# Exploring an antibody interface with a DUF2093 protein

The target was a DUF2093 domain-containing protein from Alphaproteobacteria.

Target sequence: MTLSSMSTSGAARLKFLDGDFEIVVPGAFVLCAVTQKQIPLDDLRYWSVDRQEAYFDAAAANQAYLEALAKGEPF

Starting antibody Fv, numbered sequentially along each chain: VH: QVQLLESGAVLARPGTSVKISCKASGFLFTLLVAHWVKQRPGQGLEWIGGNNVDSGETMYDPKFQGRVTITADTSTSTVFMELSSLRSEDTAVYYCARRYSGEYDYWGQGTLVTVSS VL: DIQMTQSPSSLSASVGDRVTITCKASQDIYDMLSWYQQKPEKAPKSLIYYADILEDGVPSRFSGSGSGTDYTLTISSLQPEDFATYYCLQQYSSINTFGGGTKVEIK

Here is the predicted structure of the unmutated complex.
């Protein structure tokens, strides 16, 4: 199945914890908050508990961090 | 800080084209997912299309398909929307917006396009 | 193509009133719904995303609820600055769809 980077169909919803996450709504992937790229649950490595966001890679996570810092928000 | 700055107002004749710019700053441009939204005077918001700068994927609402082209230029950190074969119902304010997570978190100030004979 | 039916199209209310606005999707959108406030001659402002998550800096009198096809924006005690037009947006589909809008006016 070829999934569009503009579509969220089939996404899971997770609750992020320190070092772990819980599945709230089952799905094959989550979306990167920054890039909207799909992250298969087995590949998920980067997230923020304070923001409840997942990130595709270190670059996306760093971008979210810099934006939170600039706004005085937790990360 | 994240900012989207659109080009200035345009007065255009029917049958011509307009190209609106949306300059992004305050974040890594190649990570941008941009959307364009139309609003006719006194009317609601209408989605036109979107572009994922990294993947190059573009999607359009079918009613604009064939008349609208959304592009990005990484060298200037700018997203463009070109609308061709202008008609009077294209008179509207056009917004660019960034998608972040499940929302459009930053919006341009809007570009007024007026199509008159 | 996902249609979004927003109701009412307009309402009149007084400061202090509880206001509810609804959006109904033509299919399940799995909480991929956001709410926006727009004042005259201004760009829309994000209020709520993922159906019920309040954007930072938005007053707590705003809340979102719903699931599946039925979603609601609530303003618990209307303030003078809340007179505006409100829109929902679904982003479940790659073709995004706004609701028709709800104009909240002073009674």
């Amino acid at each position: 199945m070829t999934l569009s980077s503009m579509s969220t169909s089939g996404a899971a919803r997770l609750k992020f914890l320190d070092g772990d996450f819980e599945i709230v709504v089952p799905g094959a992937f989550v979306l990167c908050a920054v890039t909207q790229k799909q992250i298969p649950l087995d590949d998920l490595r980067y997230w923020s508990v304070d923001r409840q966001e997942a990130y595709f890679d270190a670059a996306a996570a760093n971008q979210a961090y810099l934006e939170a810092l600039a706004k005085g928000e937790p990360f | 800080q994240v900012q989207l700055l659109e080009s200035g107002a345009v007065l255009a004749r029917p049958g011509t084209s307009v190209k609106i710019s949306c300059k992004a700053s305050g974040f890594l441009f190649t990570l941008l997912v941009a959307h364009w939204v139309k609003q006719r005077p006194g009317q609601g918001l209408e989605w036109i299309g979107g572009n994922n700068v990294d993947s190059g994927e573009t999607m359009y609402d079918p009613k604009f398909q064939g008349r609208v082209t959304i592009t990005a230029d990484t060298s200037t950190s700018t997203v463009f929307m070109e609308l061709s074969s202008l008609r009077s119902e294209d008179t509207a304010v056009y917004y660019c917006a960034r998608r972040y997570s499940g929302e459009y978190d930053y919006w341009g100030q809007g570009t007024l396009v007026t199509v008159s004979s | 193509d996902i249609q979004m039916t927003q109701s009412p199209s307009s309402l009149s209310a007084s400061v202090g009133d509880r206001v509810t606005i609804t959006c109904k999707a033509s299919q399940d959108i799995y909480d991929m719904l956001s709410w926006y406030q727009q004042k005259p001659e201004k760009a829309p402002k994000s209020l709520i995303y993922y159906a019920d998550i309040l954007e930072d800096g938005v007053p707590s009198r705003f809340s979102g609820s719903g699931s599946g096809t039925d979603y609601t924006l609530t303003i618990s005690s209307l303030q003078p600055e809340d007179f505006a037009t409100y829109y929902c947006l679904q982003q479940y589909s790659s073709i995004n769809t706004f609701g028709g809008g709800t104009k909240v006016e002073i009674k």

All structures and effects described here were computed predictions, not measurements, and may not reflect real binding.

## Charges and contacts across the loops

The first variant changed VH Asp54 to Gln and VL Asp56 to Asn. Asp54 had formed a salt bridge with target Lys37, while Asp56 sat near the like-charged target Glu73. After these replacements, the binder was predicted to match the starting design, which remained the baseline. Each new amide hydrogen-bonded to the old residue's neighbor, so losing an attraction may have balanced relieving a repulsion.

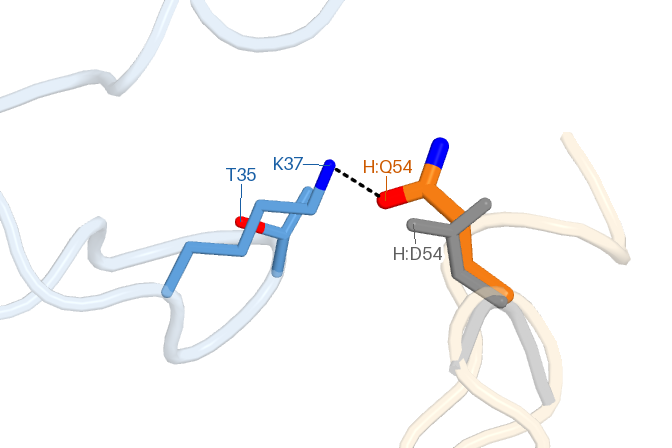
VH Asp54 to Gln beside target Thr35 and Lys37, with the old side chain gray, the new one orange and target residues blue. These views use one predicted model apiece and draw its polar contacts as dashes; the discussion ignores those that don't recur across predictions.

Next came VH Glu103 to Arg, at a position with no steady contact, and VL Ser94 to Asp, where serine had packed against target Met6 and Ser7. Modeling suggested that the binder retained its affinity, and the baseline stayed. Arg103 found no partner, while Asp94 gave up Met6 but hydrogen-bonded to the Ser7 backbone, plausibly an even trade.

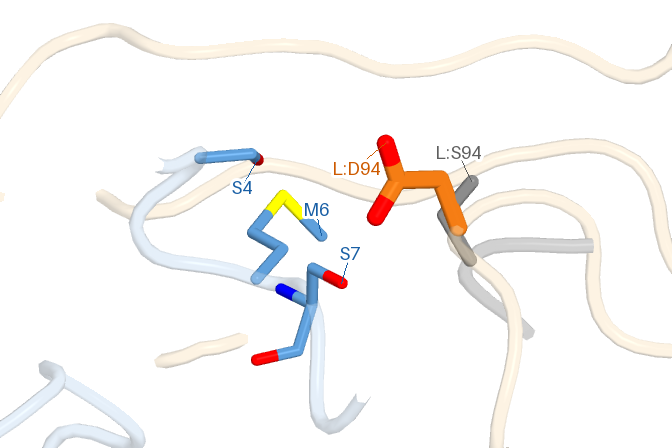
VL Ser94 to Asp near target Ser4, Met6 and Ser7.

VH Glu57 to Gln was paired with VH Tyr100 to Gln. Glu57 had hydrogen-bonded to target Ser4 and Ser5; Tyr100, in CDR-H3, had packed against target Ala33 and Val34 and hydrogen-bonded to Glu53. The modeled variant was seemingly a far weaker binder, with no reliable pose, and was dropped. Glutamine could donate a hydrogen bond but probably could not replace the ring's broad packing surface.

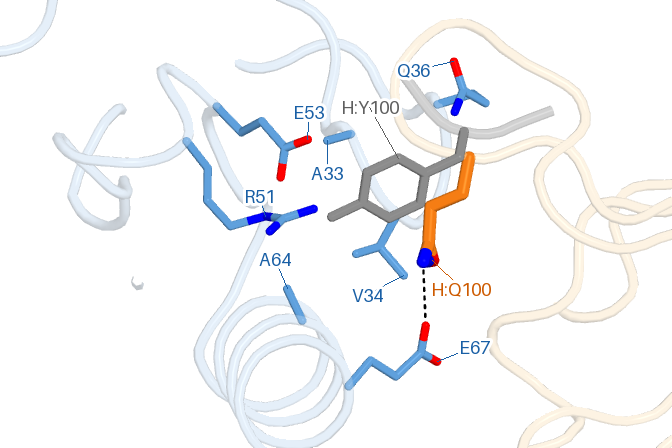
VH Tyr100 to Gln among target Ala33, Val34 and Glu53.

In CDR-H1, one variant changed VH Leu31 to Pro and VH Val33 to Thr. Leucine had rested against target Val34, Thr35 and Gln63, and valine against Gln36. These replacements brought a predicted loss in affinity and were discarded. Neither new residue held a contact, and the binder shifted, losing hydrogen bonds to target Ser4, Thr35 and Gln63. Reduced hydrophobic packing or proline's backbone constraint could have been responsible.

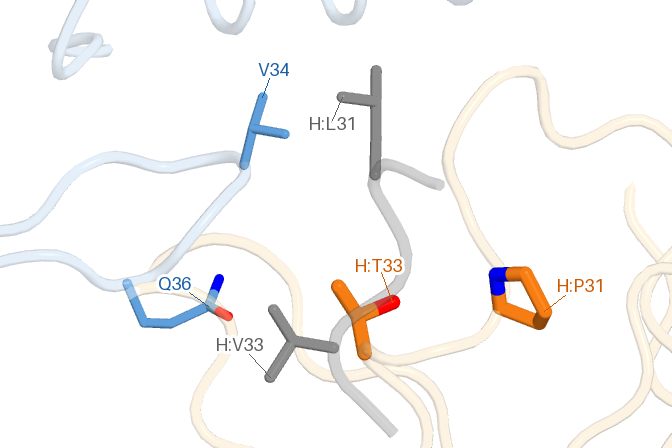
VH Leu31 to Pro and Val33 to Thr near target Val34 and Gln36, with the old binder overlaid on the new pose.

VH Arg98 to Tyr came with VH Tyr106 to Phe. Arg98 had formed a salt bridge with Glu67 on a target helix, whereas Tyr106 only grazed target Lys71. Modeling suggested a large loss of affinity, so the baseline stood. No dependable pose emerged. Removing the positive charge was the likelier cause, particularly with acidic VH Asp105 also close to Glu67.

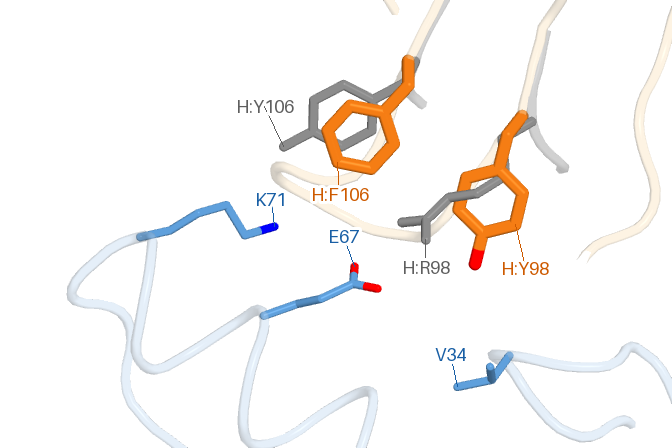
VH Arg98 to Tyr and Tyr106 to Phe near target Glu67 and Lys71, overlaid on the earlier design's pose.

Another variant combined VH Asp54 to Leu, at the salt bridge to target Lys37, with VL Tyr92 to Trp. Tyr92 had packed against and hydrogen-bonded to target Thr8 and Ser9. In the model, this was seemingly a much weaker binder, lacking a convincing pose, and it was set aside. Leucine offered lysine no polar partner, and tryptophan may have crowded the target loop; either could have explained the result.

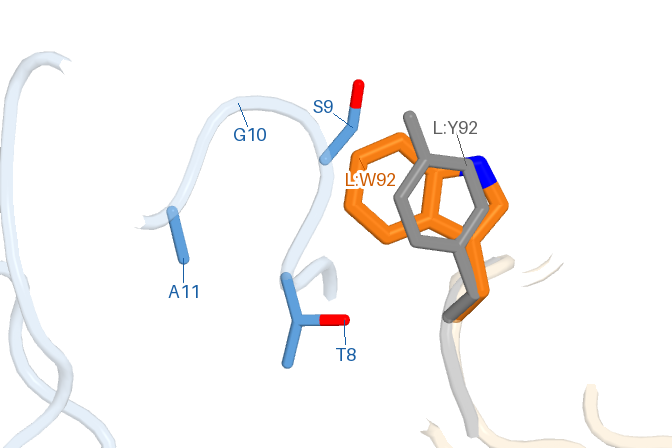
VL Tyr92 to Trp beside target Thr8, Ser9, Gly10 and Ala11, overlaid on the earlier design's pose.

VH Tyr100 to Arg and VH Ser101 to Asn altered neighbors that both packed on target Ala33, with Ser101 also making a backbone-to-backbone hydrogen bond there. Afterward, predicted affinity fell steeply, and neither was kept. The complex could not be placed with confidence. Arginine might in principle have paired with target Glu53, but it probably suited the nonpolar Ala33 and Val34 poorly.

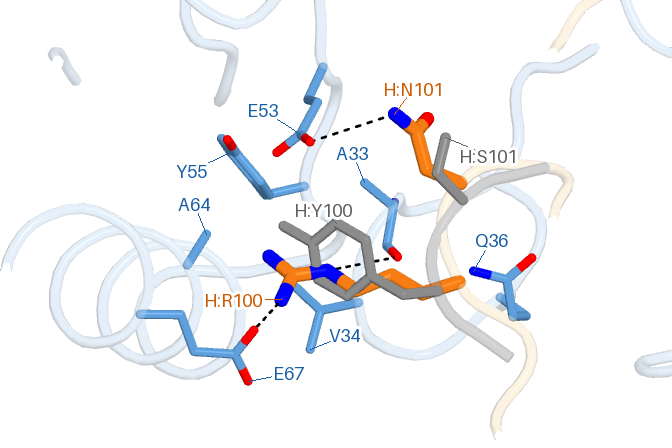
VH Tyr100 to Arg and Ser101 to Asn around target Ala33, Val34 and Glu53.

## The light chain and the base of CDR-H3

VL Tyr30 to Arg accompanied VL Asp31 to Asn. Tyr30 had no steady contact, while Asp31 formed a salt bridge with target Arg13. Modeling suggested unchanged affinity, and the baseline stayed. Arg30 brushed target Gly10, Ala11 and Pro26, and Asn31 lost its partner. That salt bridge appeared dispensable, perhaps because exposed charges were already well satisfied by water.

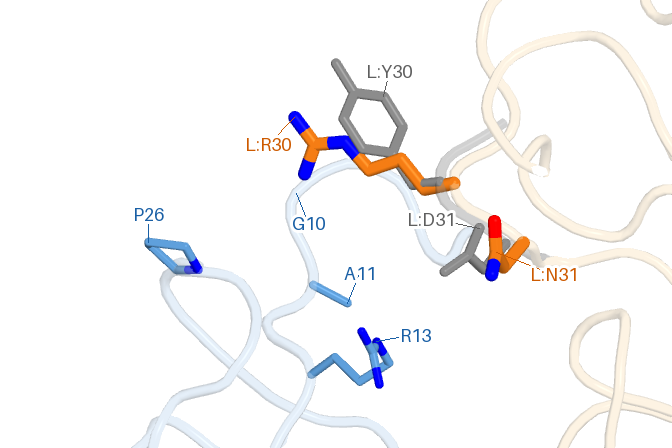
VL Tyr30 to Arg and Asp31 to Asn near target Gly10, Ala11, Arg13 and Pro26.

VH Arg98 to Asn and VL Ser94 to Leu replaced the partner of target Glu67 and a small residue lying against target Met6 and Ser7. The variant was predicted to be a far weaker binder and was dropped. It had no trustworthy pose. A second steep decline without Arg98 pointed toward its salt bridge, although leucine's bulk may also have interfered.

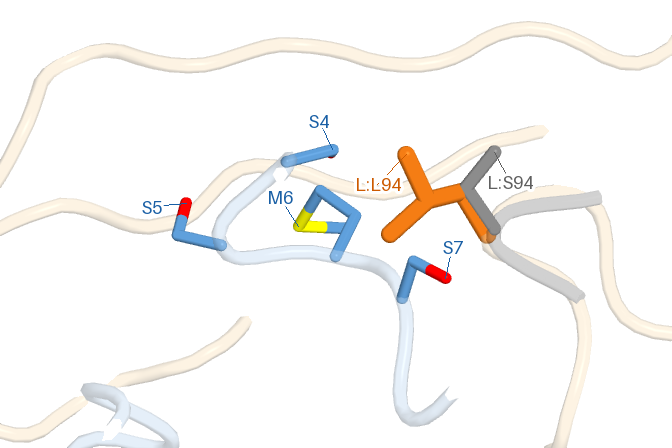
VL Ser94 to Leu beside target Ser4, Ser5, Met6 and Ser7, overlaid on the earlier design's pose.

## CDR-H1, CDR-H2 and their neighbors

VH Thr30 to Ser was tried with VH Ser55 to Thr. Thr30 had no steady contact, and Ser55 only skimmed target Ser5. After these replacements, the binder showed a predicted gain in affinity, and the variant became the baseline. Ser30 stayed unengaged, but Thr55 hydrogen-bonded to Ser5 and packed against target Lys37. Threonine's extra methyl group may have added packing while positioning the hydroxyl, though the two replacements were not tested separately.

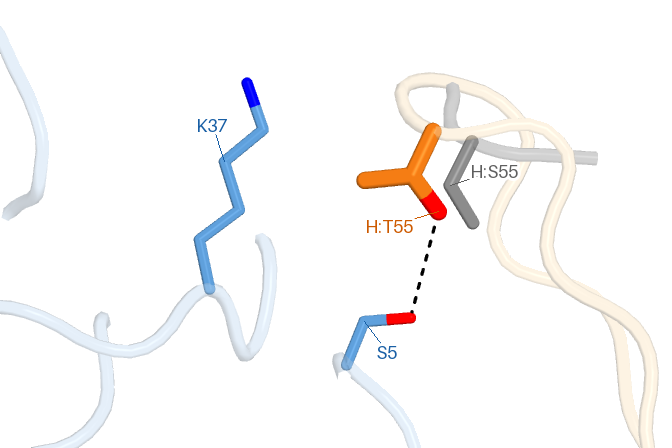
VH Ser55 to Thr with target Ser5 and Lys37.

On this baseline, VH Val33 to Tyr was combined with VH Glu57 to Asn. Valine had packed against target Thr35 and Gln36, and glutamate had hydrogen-bonded to target Ser4 and Ser5. Modeling suggested that the binder lost much of its affinity, and the pair was discarded. Tyr33 touched only Gln36, Asn57 held no contact, and the pose shifted. The large ring may have displaced the binder from a spot sized for valine.

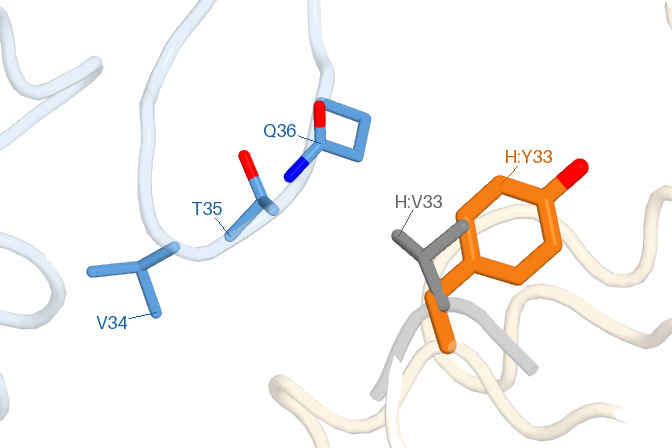
VH Val33 to Tyr near target Val34, Thr35 and Gln36.

VH Leu31 to Ile and VL Asp56 to Ser changed the residue against target Val34, Thr35 and Gln63 and the acid near target Glu73. The modeled variant was seemingly a weaker binder and was not kept. Ile31 touched the same residues and Ser56 hydrogen-bonded to Glu73, so the direct contacts did not explain the decline. Isoleucine's branching may have nudged the loop, since VH Leu28 lost its backbone hydrogen bond to Gln63.

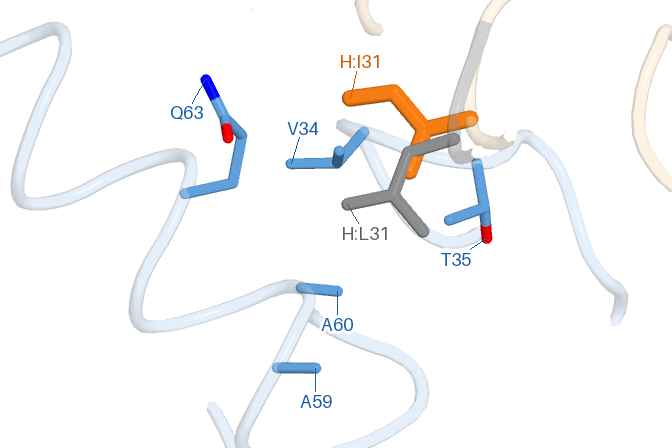
VH Leu31 to Ile among target Val34, Thr35 and Gln63.

VH Asn52 to Gly came with VH Tyr100 to Asp. Asn52 had hydrogen-bonded to target Ser5 and the Thr35 backbone, while Tyr100 lay against target Ala33, Val34 and Glu53. A large predicted loss in affinity followed, leaving the baseline in place. No credible pose was found. Glycine had no side chain for those bonds, and aspartate probably both lost the ring's packing and repelled Glu53.

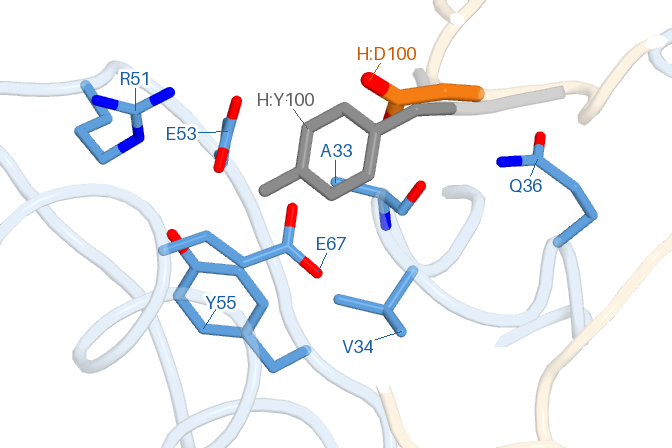
VH Tyr100 to Asp near target Ala33, Val34 and Glu53, overlaid on the earlier design's pose.

## Around the target's N-terminal stretch and Ala33

VH Glu57 to Ser shortened a residue touching target Ser4, Ser5 and Met6, while VL Gln91 to His replaced one that now only grazed target Thr8. Modeling suggested that affinity held steady, and the baseline stayed. Ser57 just brushed Ser4, and His91 had no steady contact. Glutamate's hydrogen bonds thus seemed to add little, which shifted suspicion for the earlier losses toward the accompanying replacements at VH Tyr100 and Val33.

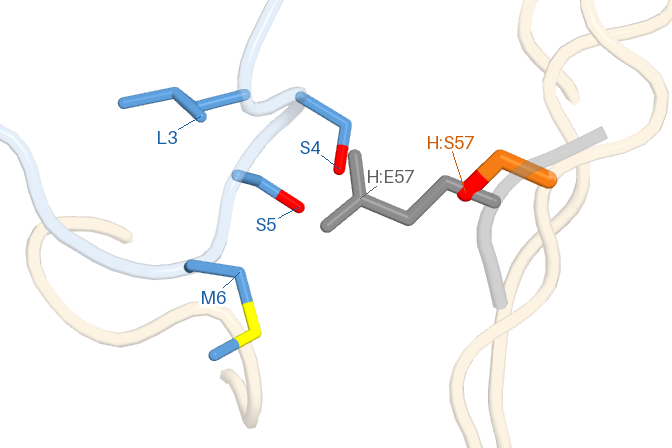
VH Glu57 to Ser beside target Leu3, Ser4, Ser5 and Met6.

VH Phe27 to Trp was paired with VL Tyr92 to Asn. Phe27 had lightly touched target Gln63 and Glu67, whereas Tyr92 had engaged target Thr8 and Ser9 closely. The modeled variant was seemingly no different as a binder and was not adopted. Trp27 packed against target Val34, Gln63 and Glu67, while Asn92 merely skimmed Gly10 and Ala11. New packing may have offset the loss, or Tyr92 mattered less than its contacts implied.

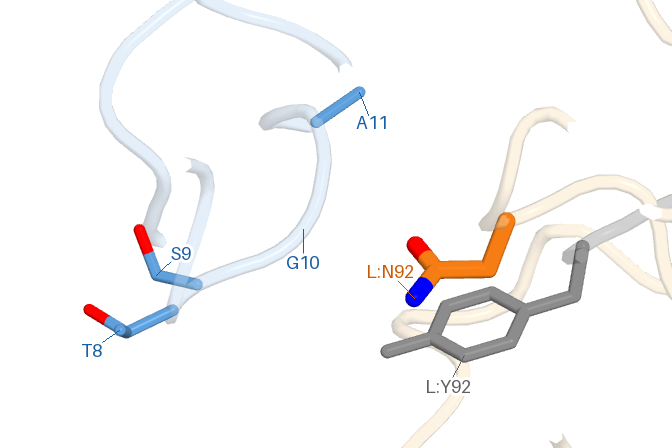
VL Tyr92 to Asn near target Thr8, Ser9, Gly10 and Ala11.

VH Asn51 to Ser replaced a marginal contact with target Met6, and VH Tyr100 to Leu replaced the ring against target Ala33, Val34 and Glu53. Predicted affinity dropped sharply after these replacements, and neither was retained. The pose could not be established. Leucine lacked tyrosine's flat face and hydroxyl, suggesting that hydrophobicity alone was insufficient here.

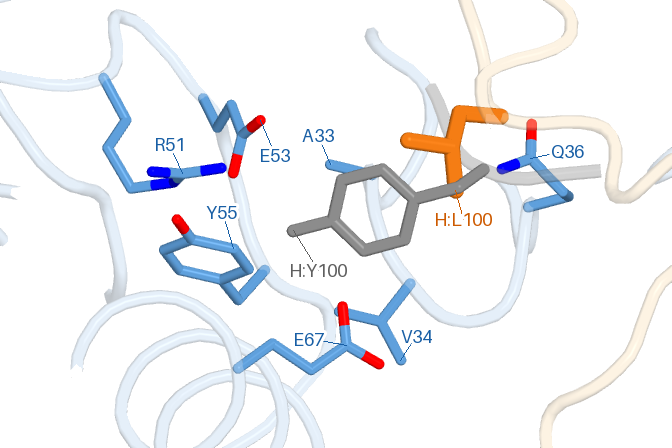
VH Tyr100 to Leu among target Ala33, Val34 and Glu53.

VH Glu57 to Ile and VL Gln91 to Thr revisited the hydrogen bonds to target Ser4 and Ser5 and the faint contact with target Thr8. Modeling suggested that the binder kept its affinity, and the baseline stood. Ile57 only grazed target Thr2, and Thr91 held no contact. Even a nonpolar residue was tolerated at VH position 57, perhaps because this end of the target was flexible.

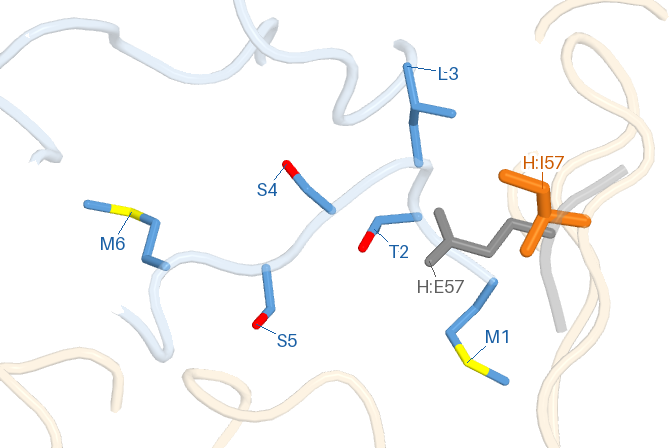
VH Glu57 to Ile beside target Thr2, Ser4, Ser5 and Met6.

VH Ser101 to Asn was combined with VH Glu103 to Arg. Ser101 had packed on target Ala33 and bonded to its backbone, while Glu103 had no steady partner. The modeled variant was seemingly a stronger binder and became the baseline. Asn101 preserved both contacts and Arg103 made none, so the contacts did not explain the gain. A more positive loop may have suited target Glu53 and Glu67, although Arg103 had brought no gain alongside VL Asp94. Asn101's presence here also implicated Arg100 in their earlier joint loss.

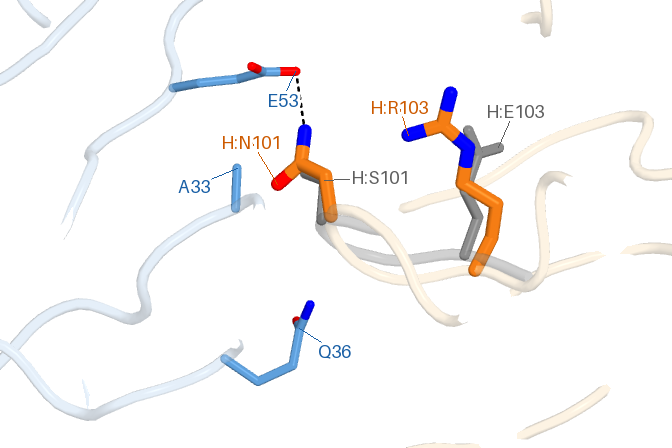
VH Ser101 to Asn and Glu103 to Arg near target Ala33, Gln36 and Glu53.

## What this target wants from a binder

The best design carried VH Thr30 to Ser, Ser55 to Thr, Ser101 to Asn and Glu103 to Arg, with VL unchanged. It was predicted to bind better than the start, with moderate confidence in the modeled interface.

Final sequence: VH: QVQLLESGAVLARPGTSVKISCKASGFLFSLLVAHWVKQRPGQGLEWIGGNNVDTGETMYDPKFQGRVTITADTSTSTVFMELSSLRSEDTAVYYCARRYNGRYDYWGQGTLVTVSS VL: DIQMTQSPSSLSASVGDRVTITCKASQDIYDMLSWYQQKPEKAPKSLIYYADILEDGVPSRFSGSGSGTDYTLTISSLQPEDFATYYCLQQYSSINTFGGGTKVEIK

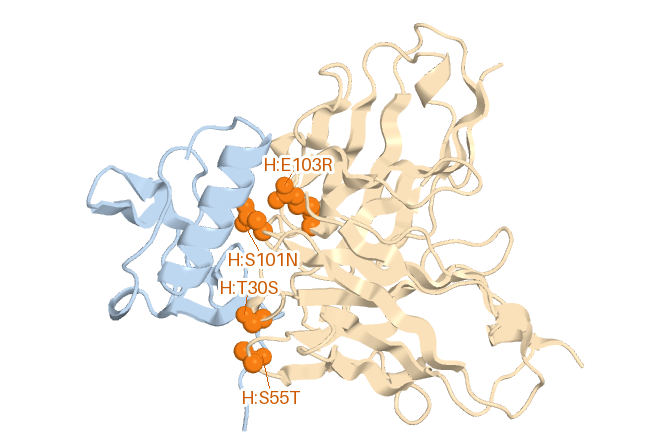
The whole final complex, with the target pale blue, the binder pale orange and side chains that differ from the start as orange spheres.

The predictions favored an interface centered on the heavy chain: tyrosine at VH 100 to cover target Ala33 and Val34 and hydrogen-bond to Glu53, and arginine at VH 98 to pair with target Glu67. Every variant replacing either had far lower predicted affinity, though each also carried a second replacement. Around them, the models preferred leucine at VH 31 and compact valine at VH 33 against target Val34 to Gln36, with polar Asn52 and Asp54 or Gln54 facing target Thr35 and Lys37. VH Thr55 with Ser30, and Asn101 with Arg103, were favored as pairs.

VH 57 and VL 30, 31 and 91 appeared more forgiving, as did the salt bridge to target Arg13. The predictions argued against removing the VH Tyr100 ring or the Arg98 charge and, less directly, against reshaping VH Leu31 or adding substantial bulk at VH 33, VL 92 or VL 94.